Designing a nanobody against an archaeal DUF5655 domain

The target was an archaeal DUF5655 domain-containing protein, of which the sequence used may represent a single domain. The site was a helical face with a hydrophobic middle and charged borders, lying beside a strand. The binder was a 120-residue nanobody. Nothing was measured at the bench: every structure and outcome described here came from computation.

Target sequence: MKVEREFYQYYLEYRVGSQEEYGVLLARFISRICERYPMVDYRISASSNLKVVMYFGGDNEIELKYAPPPYVGEYHNTKAFLQISCKTEKLLKECLDIFKATLVECELAKGEKN

Starting nanobody: QVQLQESGGGLVQAGGSLRLSCAASGSGGDDISMGWYRQAPGKQRELLASILLGFGPNYADSVKDRFTISRDNAKNTVYLQINSLKPEDTAVYYCNSYTLSEGLKAEPYWGQGTQVTVSS

The two are predicted to dock like this:
């Protein structure tokens, strides 16, 4: 019998080439999560930097924390972050797999438009 | 690093079938996507079918009734069953894979291509 005493979380850093790419990636990822786990709440935290926190599933099974899209303008080597927190390790792995698939899906979509 | 070996192409009569195979090595099973493209002479390369980790297969509308993609994870191999072949299916068929590099960047890999020729 497994005793759940704390949530499981993973902090991701990844690169994006534009505000559009950042927005599309997050939208697709969130949509994929919502297909399985309805969003139940969200909040905007501005204690040090502006962050969005979204909650999914019963008793907030999944929490996503991320920054809003970067400001308008050209920039290179942009690092984005995503923090995923889940009530079980299995659920965290599921969310990570969905994110990895979303990264590739976005790359495939670029090839289709060209 | 990742190497893709295609097989199963050849000459076939219209109405026939072929099964293309693509074995992936060097990825350790970390391929996030595996798929098939084709390029006919004088045309742009087109996506036919793909399998994305955690989701079902996707097909181009032009082939969804005749082509079937599948993956054997034990062999790290993806297949394309191509049925009811027509002369316009004549092309070089390419296997493609995507993995994630350090920093979570999608990295594509391509096979050498296998020729499919459909005669009347």
């Amino acid at each position: 019998m497994k005793v759940e005493r704390e949530f499981y979380q993973y902090y991701l850093e990844y690169r994006v080439g534009s505000q559009e790419e950042y927005g599309v990636l997050l939208a697709r990822f969130i949509s994929r999560i919502c297909e399985r786990y309805p969003m139940v709440d969200y909040r905007i935290s501005a204690s040090s930097n502006l962050k969005v926190v979204m909650y999914f599933g019963g008793d907030n099974e999944i929490e996503l924390k991320y920054a809003p899209p970067p400001y308008v303008g050209e920039y290179h080597n942009t690092k984005a972050f995503l923090q995923i927190s889940c009530k079980t390790e299995k659920l965290l792995k599921e969310c990570l797999d969905i994110f990895k698939a979303t990264l590739v899906e976005c790359e495939l979509a670029k090839g289709e438009k060209n | 690093q990742v190497q893709l070996q295609e097989s199963g192409g050849g000459l076939v009569q219209a109405g026939g079938s072929l099964r293309l195979s693509c074995a992936a090595s060097g990825s350790g099973g970390d391929d996030i996507s595996m798929g098939w493209y084709r390029q006919a002479p004088g045309k742009q390369r087109e996506l036919l079918a793909s399998i994305l980790l955690g989701f079902g297969p996707n097909y181009a509308d032009s082939v969804k009734d005749r082509f079937t993609i599948s993956r054997d994870n034990a062999k790290n191999t993806v297949y394309l069953q191509i049925n009811s072949l027509k002369p316009e299916d004549t092309a070089v068929y390419y296997c493609n894979s995507y993995t994630l590099s350090e920093g979570l960047k999608a990295e594509p890999y391509w096979g050498q291509g296998t020729q499919v020729t459909v005669s009347s």

Residues are numbered sequentially along each chain, not by an antibody scheme. At the start, the binder's Ile32 (CDR1), Leu52 (CDR2), and Tyr98 and Ala106 (CDR3) surrounded the target's Val104. CDR2 also reached the target's Arg32 and Asp97, and CDR3 its Tyr14. Each round edited the baseline, meaning the best design up to that point.

Round 1. Scoring Leu52Asp suggested poorer binding to the target. The CDR2 leucine had rested against the target's Ala101, Val104 and Glu105, and with aspartate the binder could not be placed reliably. A carboxylate here would probably be partly buried against nonpolar side chains and repelled by Glu105. The edit was dropped.

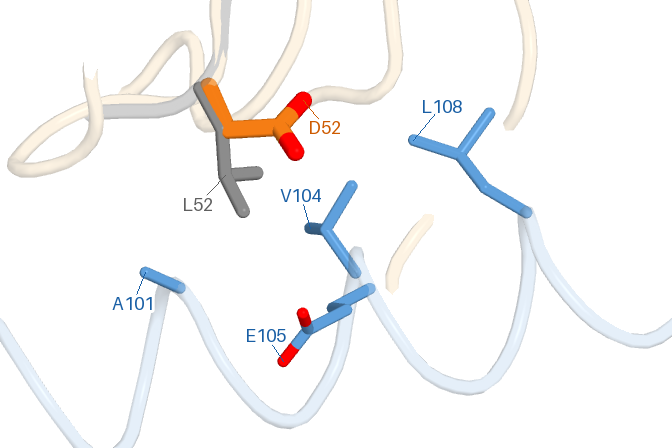
Leu52Asp overlaid on the earlier pose, with the old side chain gray, the new one orange, and the target's Ala101, Val104, Glu105 and Leu108 blue. Only one of the repeated predictions is pictured each time, with dashes for its possible hydrogen bonds; the text counts only contacts that most of the models share.

Round 2. On this prediction, Leu52Gln/Ala106Gly would weaken binding, and the pair was discarded. No dependable pose emerged. Glutamine made position 52 polar, while glycine removed the CDR3 methyl group that had touched the target's Val104 and Glu107. Either could have been responsible, although both results at position 52 fitted a need for a hydrophobic side chain.

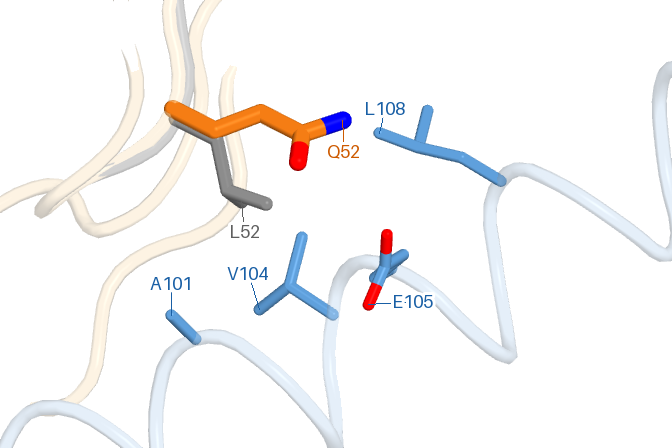
Leu52Gln overlaid on the earlier pose, near the target's Ala101, Val104, Glu105 and Leu108.

Round 3. Against the starting design, Ser33Tyr/Leu100Val won on predicted affinity by a wide margin and became the baseline. In CDR1, serine had only grazed the target's Val104 and Leu108, whereas tyrosine lay against both. In CDR3, the shorter valine kept contact with the target's Lys100 but gave up Leu103. Covering hydrophobic surface with an aromatic ring was a plausible source of the gain, but neither edit was tested alone.

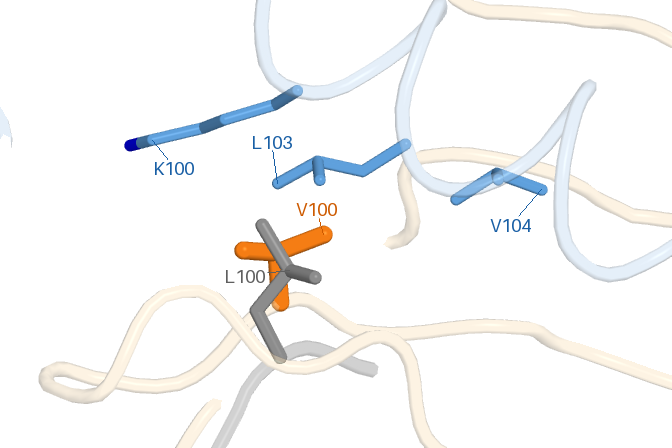
Leu100Val beside the target's Lys100, Leu103 and Val104.

Round 4. The next edit was Leu104Met, which raised the computed affinity and was carried forward. In the baseline, this CDR3 leucine touched the target's strand residues Leu12 and Tyr14. Methionine retained them and also reached Phe99, Lys100 and Leu103 on the helix. Its longer, unbranched side chain apparently fitted the largely hydrophobic space between strand and helix more fully.

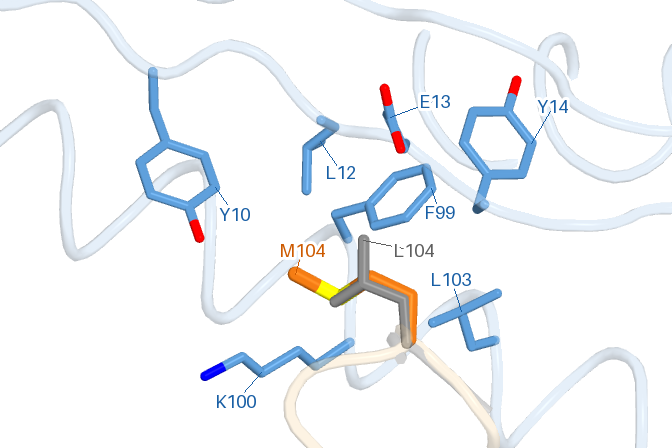
Leu104Met among the target's Leu12, Tyr14, Phe99, Lys100 and Leu103.

Round 5. For the Tyr98Arg/Ala106Ile variant, the modelled interface bound about as well as before, so the baseline stood. Arginine kept the tyrosine's contacts with the target's Val104 and Leu108 and added a salt bridge to Glu107. Isoleucine met the same target residues as alanine had: Leu103, Val104 and Glu107. Elsewhere, the binder's Leu52 lost touch with the target's Glu105. The new ion pair came with no net benefit.

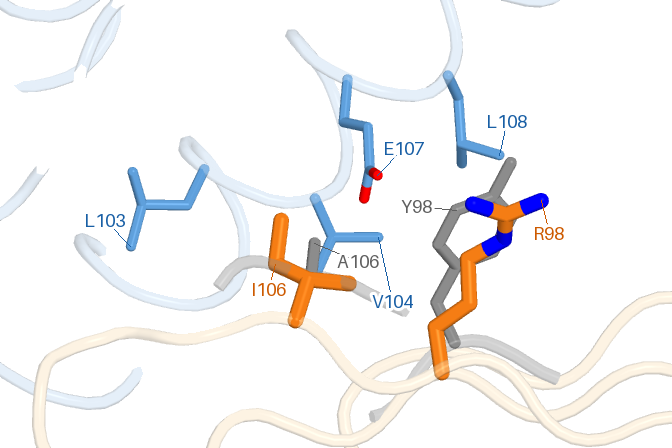
Tyr98Arg/Ala106Ile with the target's Leu103, Val104, Glu107 and Leu108.

Round 6. Scoring Asp30Gly/Ala106Asp suggested much poorer binding, and neither edit was kept. The variant had no trustworthy pose. Glycine removed a CDR1 salt bridge to the target's Lys100, and aspartate put a negative charge where alanine had adjoined the target's Leu103, Val104 and Glu107. Both changes looked electrostatically costly, but their effects could not be separated.

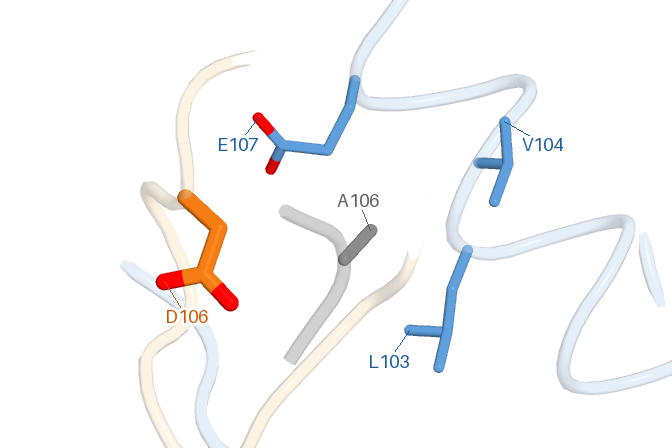
Ala106Asp superimposed on the earlier pose, beside the target's Leu103, Val104 and Glu107.

Round 7. Gly54Pro/Tyr98Arg was predicted to make binding weaker and was set aside. In CDR2, proline exchanged the glycine's backbone hydrogen bond to the target's Arg36 for contact with Asp97. Arginine still lay against the target's Val104 and Leu108, this time without a salt bridge. The binder's Ile32 also lost the target's Ala101, and its Leu53 lost Asp97. This round alone could not assign the cost to either edit.

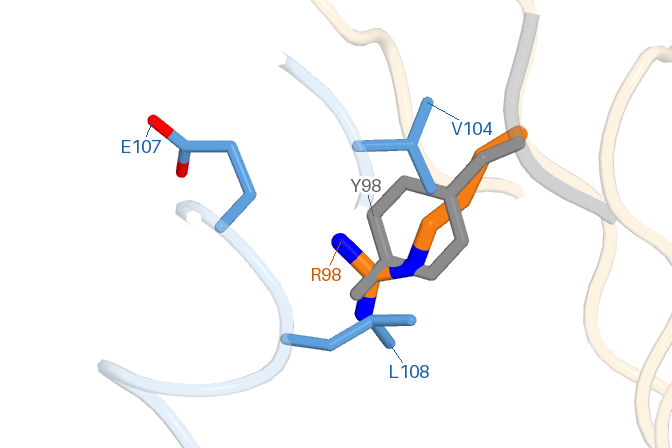
Tyr98Arg facing the target's Val104, Glu107 and Leu108.

Round 8. Against the baseline, Tyr33Leu/Phe55Tyr lost on predicted affinity and was not adopted. Leucine at 33 touched the target's Val104 but no longer Leu108. Tyrosine at 55, in CDR2, hydrogen-bonded to the target's Arg32 and reached Arg36, but left Ala101. The binder's Leu52 also drew away from the target's Val104 and Glu105, and its Met104 from Tyr14. The added hydrogen bond seemingly did not repay the lost packing.

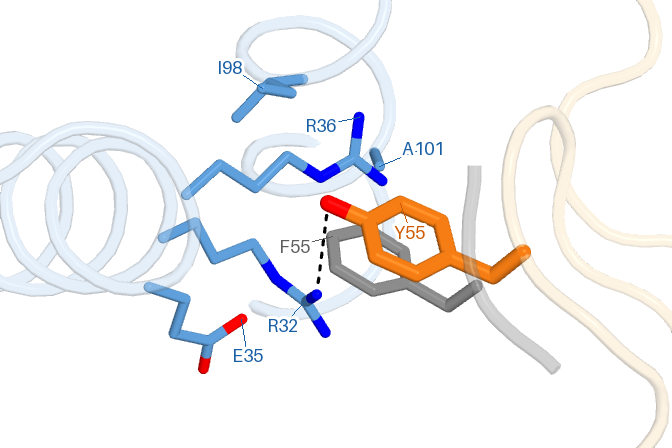
Phe55Tyr near the target's Arg32, Arg36, Ile98 and Ala101.

Round 9. Tyr98Arg, taken alone, lowered the computed affinity and was dropped. Arginine still met the target's Val104 and Leu108, but the binder's Ala106 lost contact with the target's Val104 and Glu107. A flat ring probably covered this patch, and supported the neighboring CDR3 contacts, better than a flexible charged chain. By comparison, the tie in round 5 suggested that Ile106 had offset the arginine's cost.

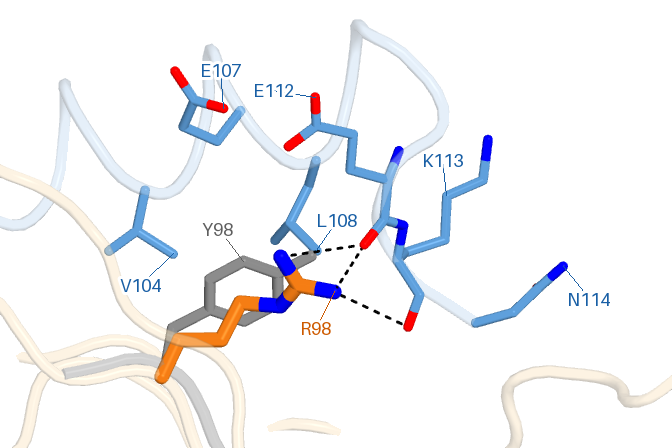
Tyr98Arg with the target's Val104, Glu107, Leu108 and Glu112.

Round 10. For the Val100Met/Ala106Trp variant, the interface was predicted to bind far worse, and the baseline was retained. No reliable complex was obtained. Valine had sat against the target's Lys100, and alanine against Leu103, Val104 and Glu107. Both replacements were larger, so crowding between CDR3 and the helix was a reasonable inference, particularly for tryptophan.

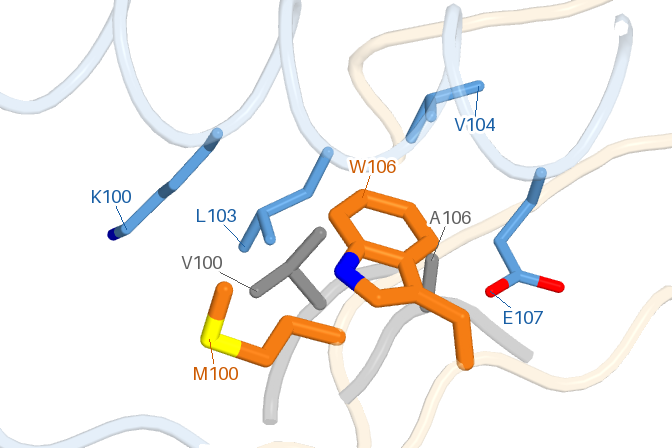
Val100Met/Ala106Trp overlaid on the earlier pose, with the target's Lys100, Leu103, Val104 and Glu107.

Round 11. Scoring Ile32Val/Phe55Met suggested essentially unchanged binding, so the edits were not carried forward. Valine, one carbon shorter than isoleucine, preserved its contacts with the target's Lys100, Ala101 and Val104. Methionine stayed against the target's Arg32 but did not reach Ala101. Together, these conservative hydrophobic replacements appeared to be tolerated.

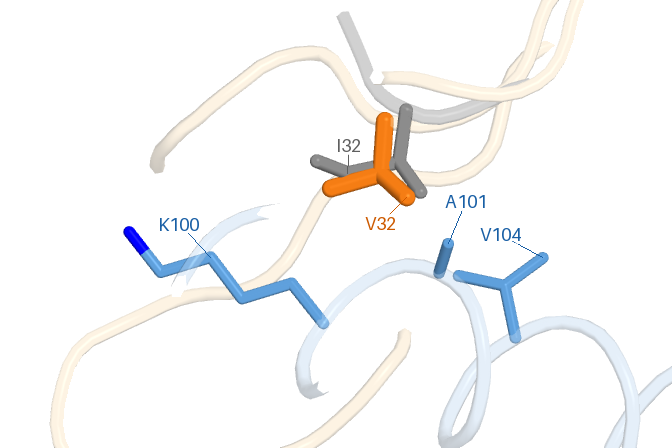
Ile32Val against the target's Lys100, Ala101 and Val104.

Round 12. On this prediction, Phe55Leu would make binding weaker, and phenylalanine stayed. Leucine touched the target's Arg32 but not Ala101, and the binder's Gly54 lost its backbone hydrogen bond to the target's Arg36. Methionine had also lacked the Ala101 contact without an overall penalty, so that loss was an incomplete explanation. The shorter, branched leucine may have seated the loop less well.

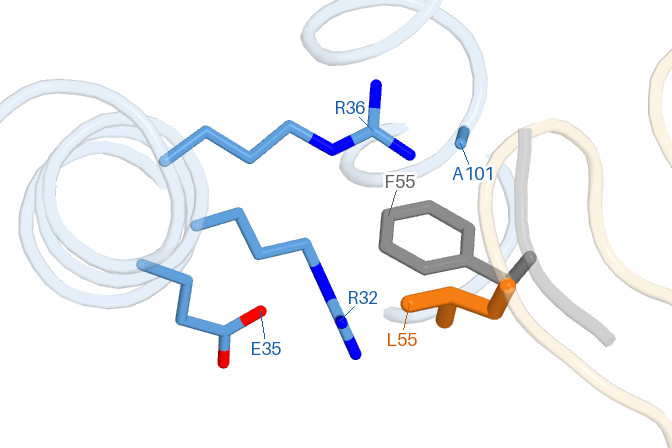
Phe55Leu near the target's Arg32, Glu35, Arg36 and Ala101.

Round 13. Against the baseline, Gly54Pro roughly tied on predicted affinity and was not kept. Proline, which has no backbone NH and restricts the loop, gave up the hydrogen bond to the target's Arg36 and rested against Asp97 and Ile98. The binder's Phe55 gained contact with the target's Ile98, while its Leu53 lost Asp97. The exchange seemed even, which pointed to Tyr98Arg as the main liability in round 7.

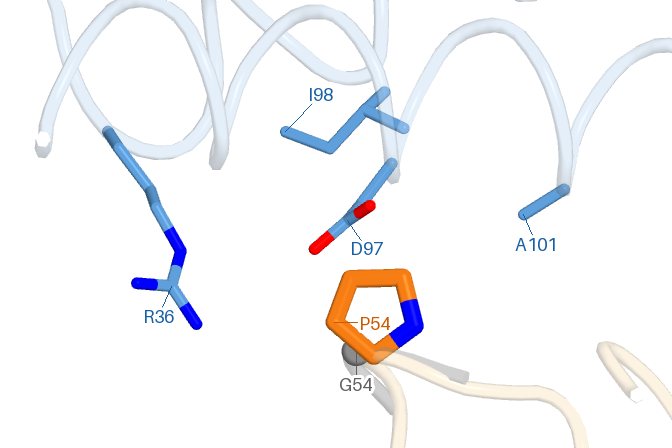
Gly54Pro with the target's Arg36, Asp97, Ile98 and Ala101.

Round 14. The pair Gly54Pro/Phe55Pro sharply lowered the computed affinity and was discarded. Pro54 only brushed the target's Arg32 and Arg36, and Pro55 made no consistent contact. The binder's Leu53 gained the target's Ala101, but its Ile32 lost Val104 and its Met104 lost Lys100. Since Pro54 alone had been neutral, the second proline was implicated, probably through both the missing aromatic ring and a distorted loop.

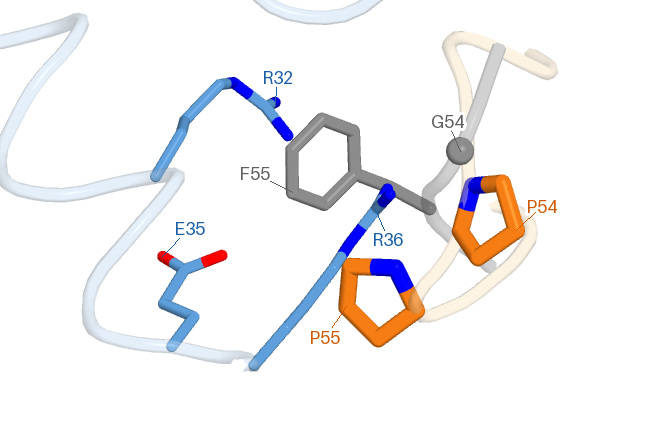
Gly54Pro/Phe55Pro, with the old binder overlaid on the new pose, near the target's Arg32, Glu35 and Arg36.

Round 15. For the Asp30Lys/Val100Asp variant, the modelled interface bound much worse, and the baseline held. The binder's position on the target was left uncertain. Both original residues had engaged the target's Lys100, aspartate through a salt bridge and valine through packing. Lysine at 30 would be expected to repel it. Aspartate at 100 might in principle have paired with it, but would also have brought charge close to the target's Leu103 and Val104.

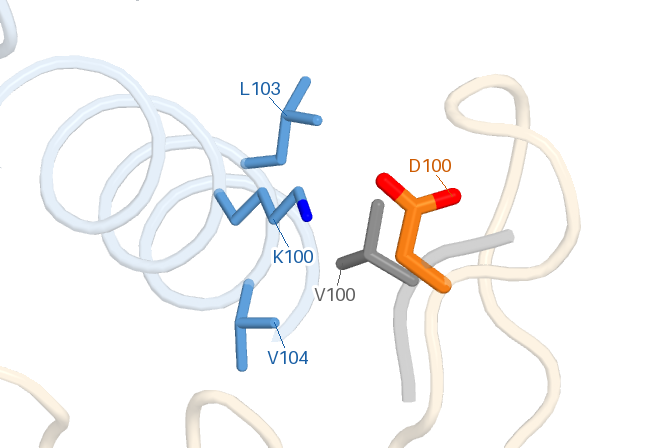
Val100Asp superimposed on the earlier pose, beside the target's Lys100, Leu103 and Val104.

Round 16. Scoring Leu53Asp/Ala106Tyr suggested far poorer binding, and both edits were dropped. No credible pose was found. The CDR2 leucine had lain against the target's Asp97, so its replacement would have set one carboxylate beside another. Tyrosine meanwhile put a bulky ring where alanine had fitted against the target's Leu103, Val104 and Glu107. Repulsion, crowding or both could have accounted for the result.

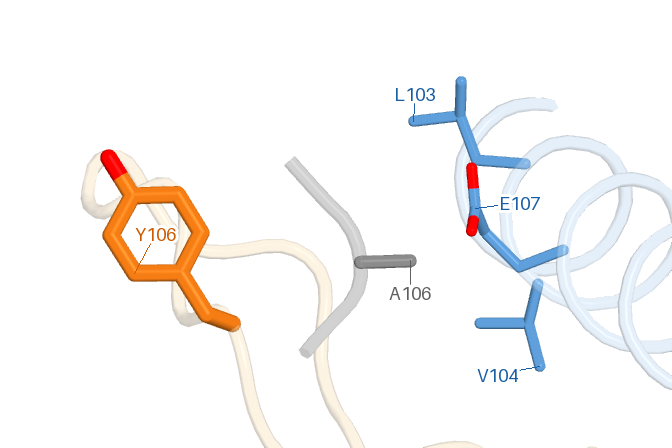
Ala106Tyr overlaid on the earlier pose, near the target's Leu103, Val104 and Glu107.

Round 17. Tyr98Ile/Ala106Phe was predicted to weaken binding greatly and was not retained. Again the complex could not be modelled with confidence. The pair removed the ring covering the target's Val104 and Leu108 and introduced another at position 106. Every aromatic residue tried at 106 had now accompanied a large loss, whereas isoleucine had been accommodated. That suggested a limit on size, although each case involved a second edit.

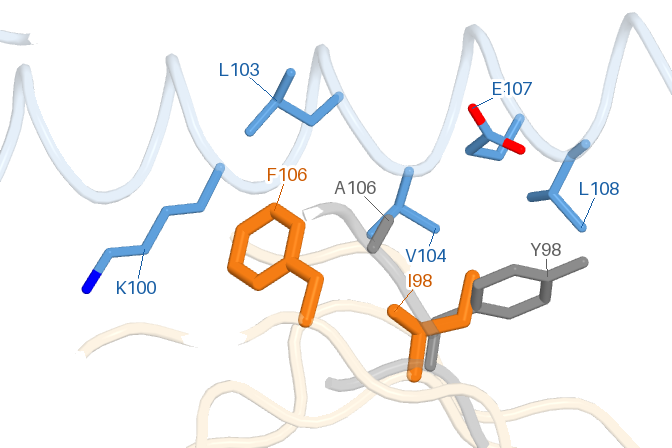
Tyr98Ile/Ala106Phe superimposed on the earlier pose, with the target's Leu103, Val104, Glu107 and Leu108.

Round 18. Against the baseline, Gly54Pro/Ser101Asp won on predicted affinity and became the new baseline. Proline again traded the hydrogen bond to the target's Arg36 for contacts with Asp97 and Ile98. The binder's Phe55 gained Ile98, while its Ile32 lost the target's Ala101 and its Leu53 lost Asp97. Comparison with round 13 indicated that Ser101Asp supplied the advantage, at least alongside Pro54. Yet neither serine nor aspartate at this CDR3 position touched the target consistently, so the contacts did not explain the gain.

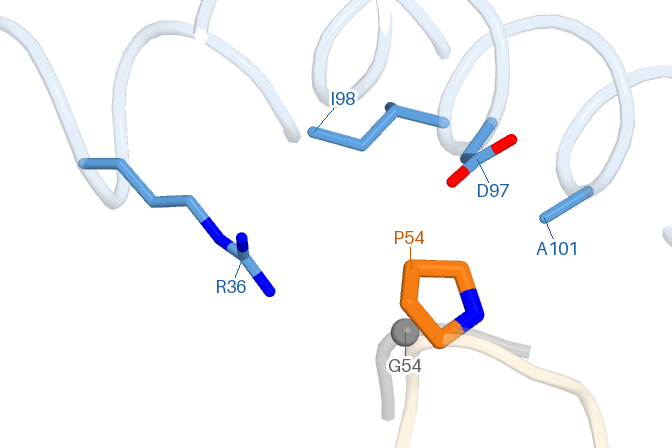
Gly54Pro beside the target's Arg36, Asp97, Ile98 and Ala101.

Round 19. Tyr98Arg, applied to this baseline, lowered the computed affinity substantially and was dropped. Tyrosine had contacted the target's Val104, Glu107 and Leu108. Arginine kept Val104 and Leu108, lost Glu107 and formed a salt bridge with Glu112. As in round 9, the aromatic ring was preferred, perhaps because an exposed ion pair gains little over the same charges in water.

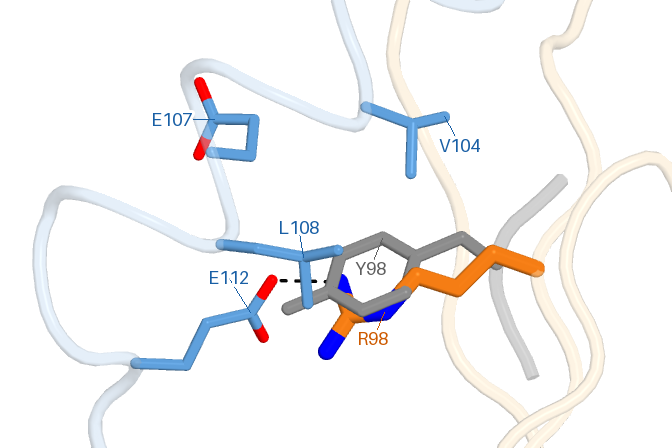
Tyr98Arg among the target's Val104, Glu107, Leu108 and Glu112.

The best design overall came from round 18 and carried Ser33Tyr/Gly54Pro/Leu100Val/Ser101Asp/Leu104Met. It was predicted to bind far better than the starting nanobody, although confidence in its modelled interface was only moderate.

Final nanobody: QVQLQESGGGLVQAGGSLRLSCAASGSGGDDIYMGWYRQAPGKQRELLASILLPFGPNYADSVKDRFTISRDNAKNTVYLQINSLKPEDTAVYYCNSYTVDEGMKAEPYWGQGTQVTVSS

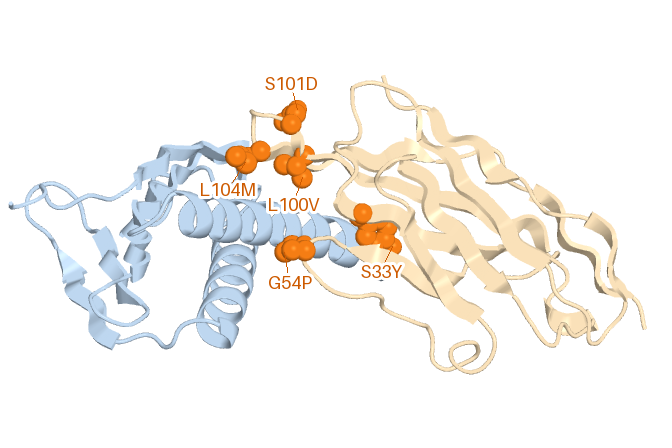
The whole final complex, with the target pale blue, the binder pale orange, and the side chains that differ from the start as orange spheres.

For this target, the predictions favored hydrophobic coverage of the helix around Val104 and Leu108. On the binder, that meant aromatic rings at 33 and 98, leucine at 52, and compact aliphatic residues at 32, 100 and 106. Methionine at 104 was favored for spanning from the target's Leu12 and Tyr14 to its Phe99, Lys100 and Leu103. In CDR2, phenylalanine at 55 suited the target's Arg32, Ile98 and Ala101, and proline at 54 was acceptable against Asp97 and Ile98. Aspartate at binder position 101 helped alongside that proline, for reasons that remained unclear.

The predictions argued against polar residues at binder position 52, leucine or proline at 55, and arginine at 98, even when it formed a salt bridge. Evidence from paired edits, which was less certain, also argued against aromatic residues at 106, aspartate at 53, 100 or 106, and removal of the binder's Asp30, the salt-bridge partner of the target's Lys100. In these models, well-fitted nonpolar surface generally counted for more than new polar bonds at the rim of the site.